Designing a minibinder against a CBM-cenC domain-containing protein

A surface that mixes aromatic rings with charged side chains poses a problem of balance: a partner must cover the rings without stripping water from charges it cannot compensate. A site of this kind, formed by strands and loops of a CBM-cenC domain-containing protein from unclassified Lentisphaerota, was the target of a 70-residue helical minibinder. All structures and binding effects described here were predicted by computation, and none was measured.

Target sequence: MRRYLLFCLLAAGLSLTAETLRHPITFSEGLPGWWANSKLFAVAPGEHGTELVITGDQEQEKGYQRLIGLVKDISAEQLTGQTWNMSFQALIPKLTGAVKVEVRQIGADDKSVTYNTIRLRQFDQAATWQTFSLDCKMSEKTVKIGIYITADFLAPDDQVRIRQFVLTKP

Starting binder: MPLSKEDKQNLKDFKYGYKVGKKLYDKIEKKLGRPLNEEEIQKLAKYLKNKVKKYLDREDFATMLRRLAQ

Each round edited the incumbent, the best design up to that point. Residues belong to the binder unless identified as the target's.

Round 1. The edits were L3P, F14Y and T63S. L3 had rested on target W35, F14 in helix 1 on target G63, Y64 and F153, and T63 in helix 3 on target A98. Once they were introduced, the predicted interaction weakened. P3 kept the tryptophan contact, Y14 exchanged target F153 for a hydrogen bond to target D152, and S63 only grazed the surface. Lost packing may have outweighed the new bond.

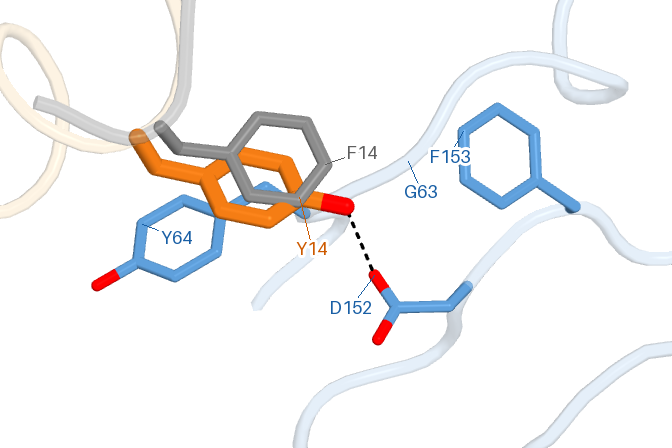
F14Y is shown with the old side chain gray, the new one orange, and target G63, Y64, D152 and F153 blue. In every panel, a dashed line is a polar contact in that particular model; only those that persist from model to model count as bonds in the text.

Round 2. F14Y was combined with E59V and M64K in helix 3, where E59 had lain against target R119 and R121, and M64 against target F153. Predicted binding fell relative to the incumbent. Y14 hydrogen-bonded to the backbone of target G63 but again left target F153, which K64 still touched, and V59 moved to target Y64. R58 gained contacts, while the salt bridges from D57 to target R119 and from D60 to target K100 disappeared, plausibly adding to the cost.

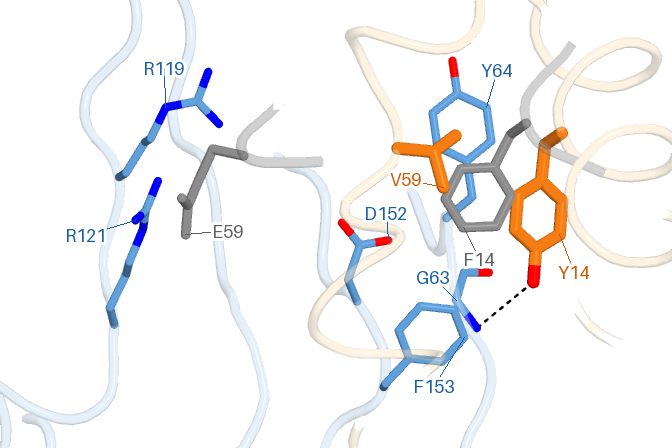
F14Y and E59V are shown with target G63, Y64, R119, R121, D152 and F153.

Round 3. L3Y, F14L and E59N altered the residues facing the target's W35, its Y64 and F153 rings, and its R119 and R121, respectively. With these applied, modelled binding was greatly reduced. Y3 added target I68, but L14 retained only target Y64, and N59 scarcely reached target R119. Leucine was perhaps too small to span both rings, although its effect was not isolated.

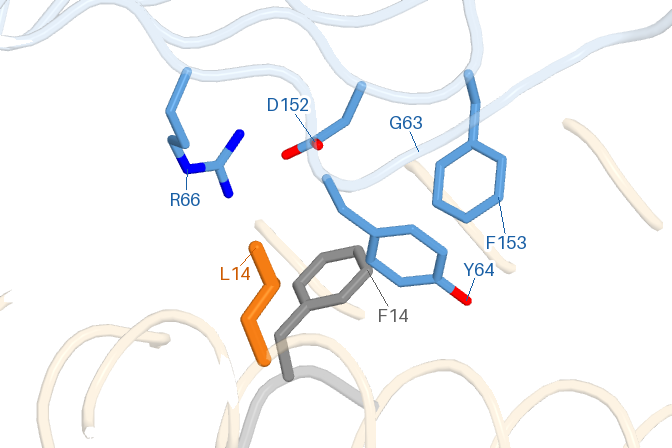
F14L is shown with target G63, Y64, R66, D152 and F153.

Round 4. E59Y replaced the glutamate beside target R119 and R121. Taken on its own, it was predicted to disfavor binding. Y59 found no lasting partner and, as in round 2, R58 paired with target E102 while D57 and D60 each lost a salt bridge. The glutamate probably helped hold this acidic stretch against the target's basic side chains.

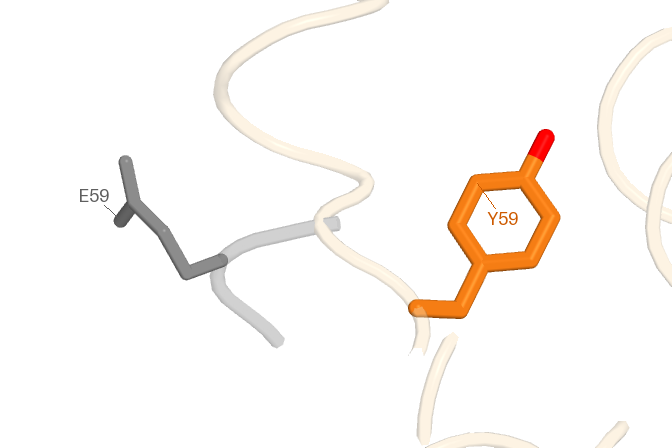
E59Y is shown with the old binder laid onto the new pose.

Round 5. L3Y and E59Y were joined by E6Y, which removed a helix 1 glutamate hydrogen-bonded to both backbone and side chain of target S112. Once these tyrosines were introduced, the computed interaction weakened sharply. The binder could not be placed reliably, so no particular contact could explain the result.

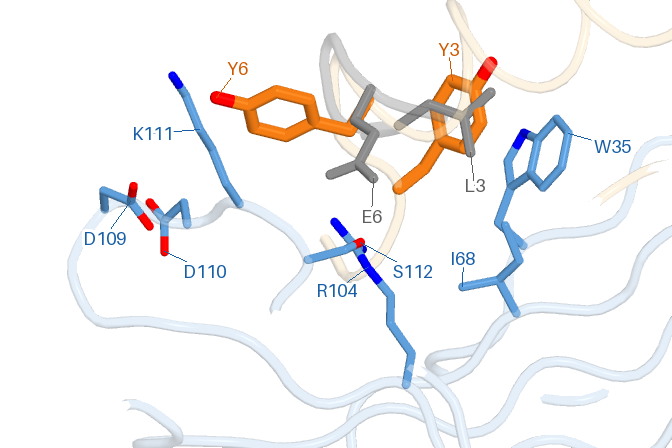
E6Y and L3Y are shown with target residues including W35, I68, R104 and S112.

Round 6. N10E changed a helix 1 asparagine that had only brushed target Y64 and Y115. Predicted binding improved, and this design replaced the starting binder as incumbent. E10 formed salt bridges with target R66 and R104, while D7 gave up its own to the latter. A longer, negatively charged side chain apparently suited these two strand arginines.

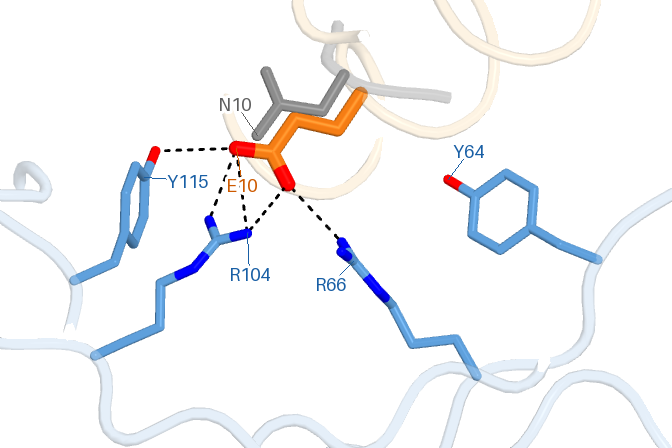
N10E is shown with target Y64, R66, R104 and Y115.

Round 7. D7E lengthened a helix 1 aspartate that had touched and hydrogen-bonded to target Y148. With it applied, binding was expected to be reduced. E7 preserved both interactions and also reached target I68, so the contacts did not account for the decline.

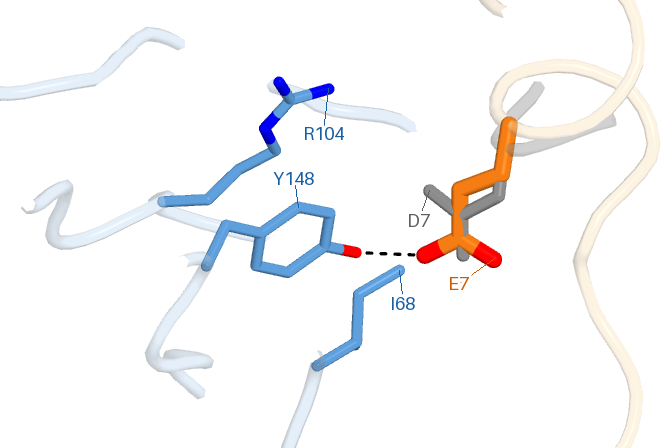
D7E is shown with target I68, R104 and Y148.

Round 8. L3V, E10R and D60G came together. L3 had touched target W35, E10 had bridged target R66 and R104, and D60 in helix 3 had bridged target K100 and R119. Taken together, the edits were predicted to disfavor binding strongly. V3 kept its contact, but G60 had no side chain for salt bridges, and R10, though hydrogen-bonded to target Y115, brought positive charge near target R66. New bridges from E6 and D7 to target R104 seemingly could not compensate.

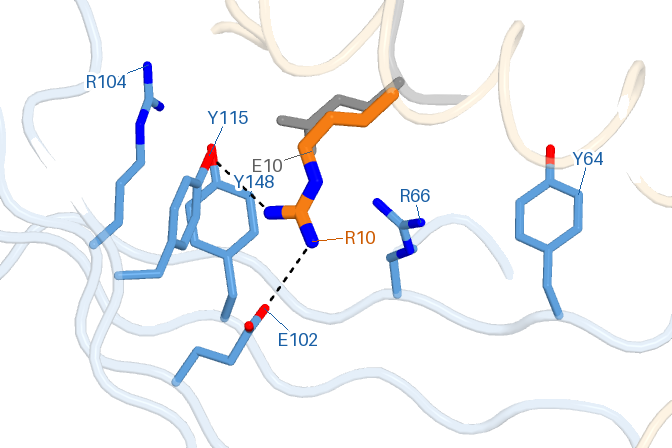
E10R is shown with target residues including R66, R104 and Y115.

Round 9. T63V substituted a methyl group for the hydroxyl of a threonine then resting on target G97. Once it was introduced, the modelled interaction strengthened, and the edit was kept. V63 fitted against target G97, A98 and D152. This patch probably preferred a compact, branched nonpolar group, consistent with the scant contact made by serine in round 1.

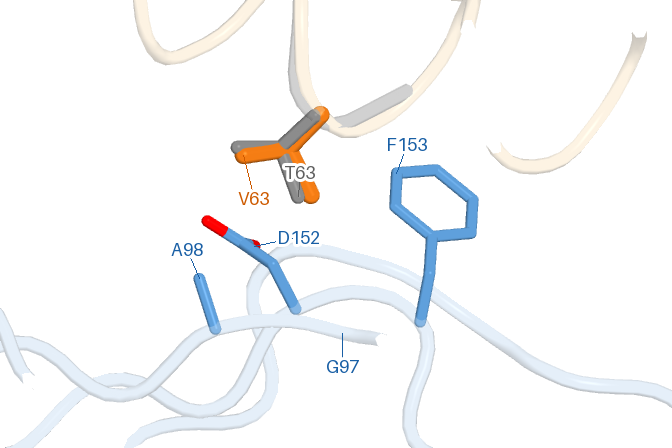
T63V is shown with target G97, A98, D152 and F153.

Round 10. L3V, beside target W35, was paired with R67E in helix 3. R67 had hydrogen-bonded to target T96 and lain across target F153 and A155. Computed binding weakened relative to the incumbent. V3 stayed on the tryptophan, while E67 kept target F153 and found a salt bridge to target K62. That pairing may not have repaid the loss of the longer arginine's other contacts, though the valine could also have contributed.

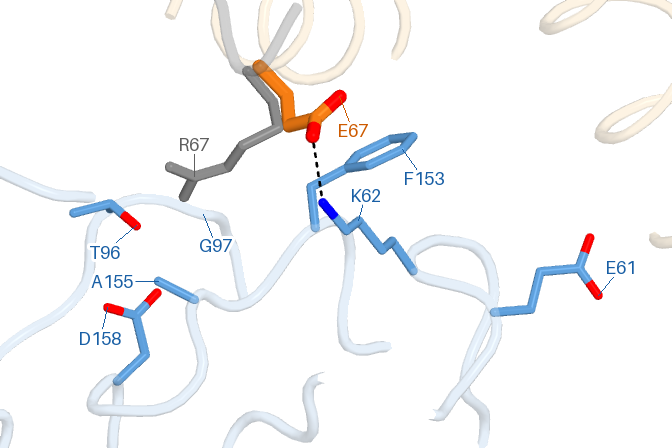
R67E is shown with target residues including E61, K62, T96, F153 and A155.

Round 11. E10D shortened the acid bridging target R66 and R104, while V52L in helix 2 and K54A in the following loop changed residues with no persistent target contact. With these applied, predicted binding was reduced. D10 kept both bridges, and L52 and A54 remained unengaged, leaving the cause unclear.

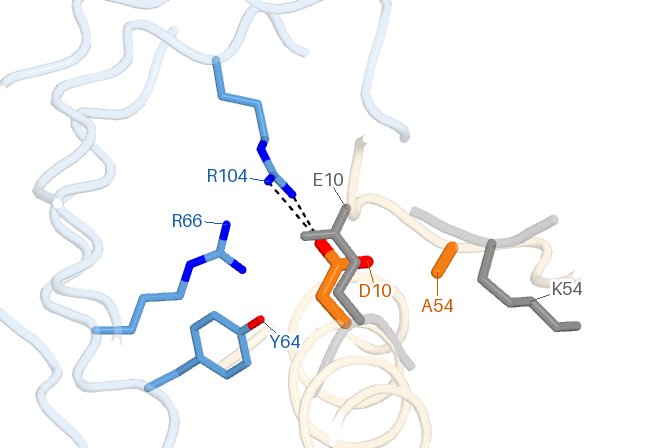
E10D and K54A are shown with target Y64, R66 and R104.

Round 12. P2I and L3N in the N-terminal loop accompanied D7E. P2 had lacked a stable partner, L3 had touched target W35, and D7 had contacted target I68 and Y148. As a set, the edits were predicted to favor binding, and all were carried forward. I2 covered target W35 and I68 as M1 withdrew, and N3 hydrogen-bonded to the backbone of target D110. E7 now hydrogen-bonded to target Y64 and formed a salt bridge with target R66. Since D7E alone had fared worse, its value likely depended on its surroundings.

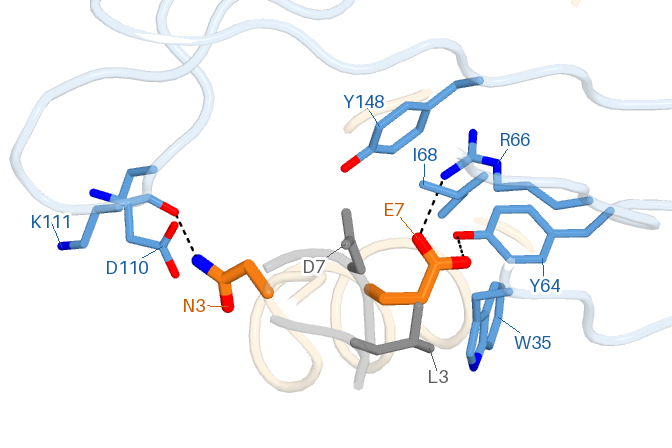
D7E and L3N are shown with target residues including W35, Y64, R66, I68 and D110.

Round 13. E10I replaced the glutamate that lay on target Y64 and bridged target R66 and R104. Once it was introduced, the predicted interaction weakened greatly. I10 kept only the tyrosine contact, and E7, F14 and Y55 each lost an interaction. This single edit suggested that nonpolar packing could not substitute for a carboxylate here.

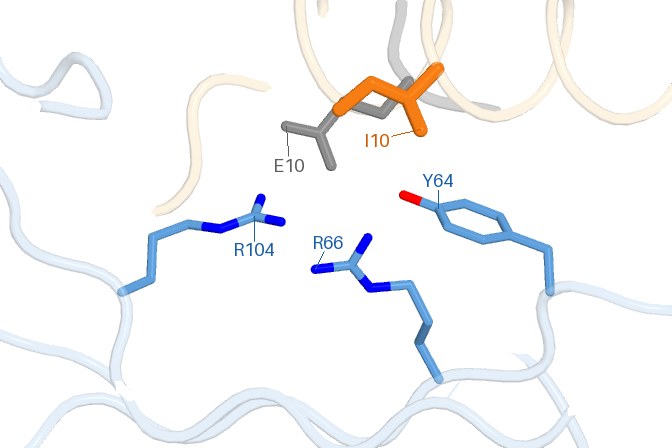
E10I is shown with target Y64, R66 and R104.

Round 14. The edits were E7K, F14W and E59M. E7 had paired with target R66, F14 had spanned target G63, Y64 and F153, and E59 had paired with target R121. Modelled binding fell far below the incumbent's. The binder shifted, with K7 on target W35 and I68, M59 on target F153, and E10 parted from target R66. W14 retained the ring's contacts and hydrogen-bonded to target D152, so the lost charge pairs were a likely cause, although added bulk could not be excluded.

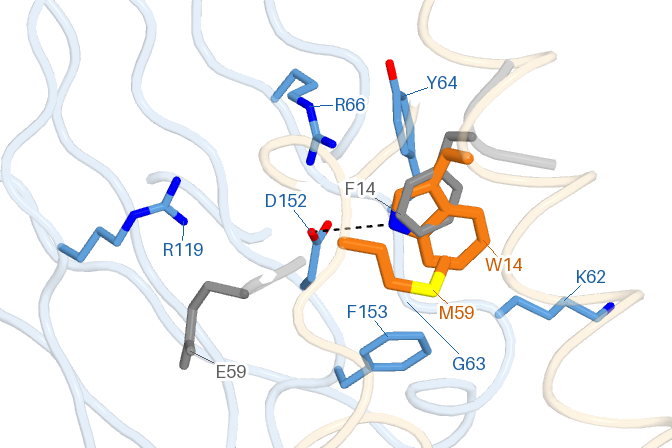
F14W and E59M are shown with target residues including Y64, R119, D152 and F153.

Round 15. Q70M changed the C-terminal residue, which had only skimmed target T96. With it applied, expected binding was roughly maintained, and the incumbent stayed. M70 settled against that threonine, but such a peripheral contact presumably added little.

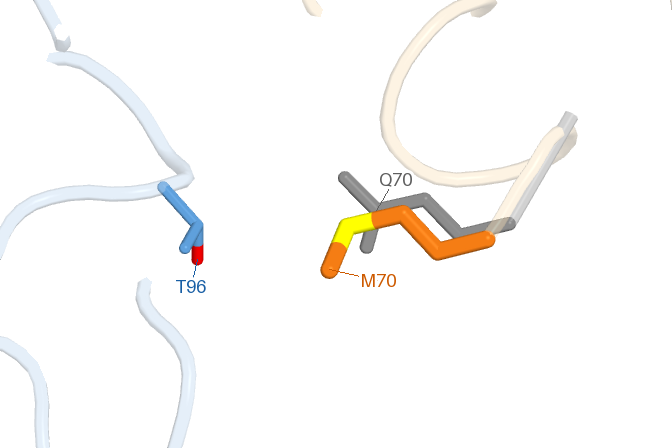
Q70M is shown with target T96.

Round 16. L11Y changed a helix 1 leucine resting on target Y64, and D57N changed a loop aspartate salt-bridged to target R119. Taken together, they were predicted to favor binding, and both were kept. Y11 remained on the tyrosine, N57 hydrogen-bonded to the arginine, and E59 gained a salt bridge to that same arginine. Either aromatic packing or the rearranged charge pairing could have been responsible.

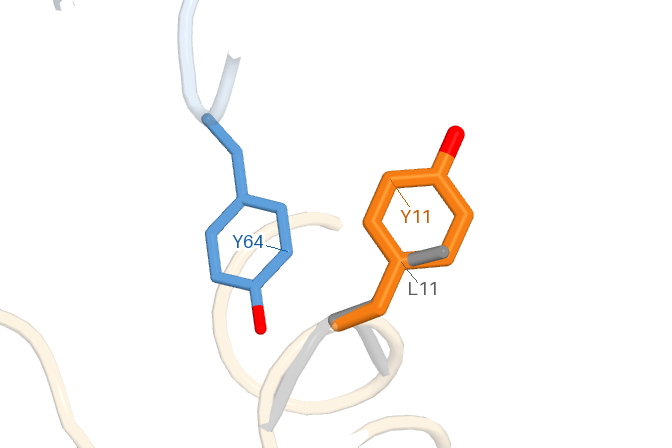
L11Y is shown with target Y64.

The best design overall emerged from round 16 and carried P2I, L3N, D7E, N10E, L11Y, D57N and T63V. It was predicted to bind far better than the starting binder, with a confidently modelled interface.

Final binder: MINSKEEKQEYKDFKYGYKVGKKLYDKIEKKLGRPLNEEEIQKLAKYLKNKVKKYLNREDFAVMLRRLAQ

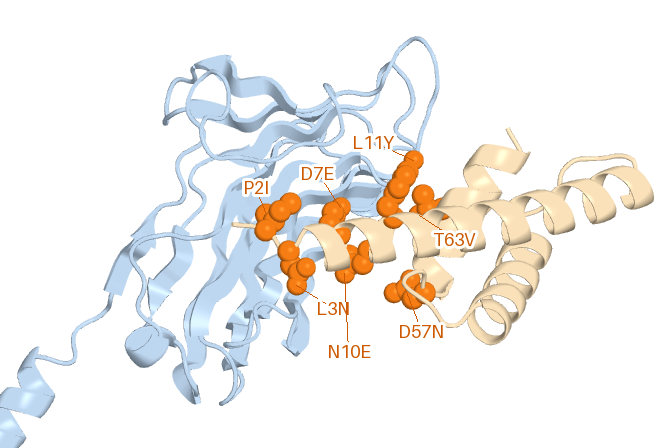
The final complex is shown with the target pale blue, the binder pale orange, and side chains that differ from the start as orange spheres.

The predictions favored a binder that offered acids to the target's basic residues and nonpolar surface to its rings. Single edits gave the clearest support to glutamate at position 10 for target R66 and R104, glutamate at 59 for target R119 and R121, and valine at 63 for target G97 and A98. Combined edits and contacts supported, less directly, I2 on target W35 and I68, Y11 and F14 on target Y64, and F14, M64 and R67 around target F153. N3, E6, E7, N57 and D60 supplied further polar contacts, with E7 favored only alongside the edited N-terminus.

The predictions argued against removing or reversing the charge at position 10 and against neutral residues at 59, and no design that replaced F14 improved. An added hydrogen bond or salt bridge was generally not enough when established packing or charge pairs were lost with it.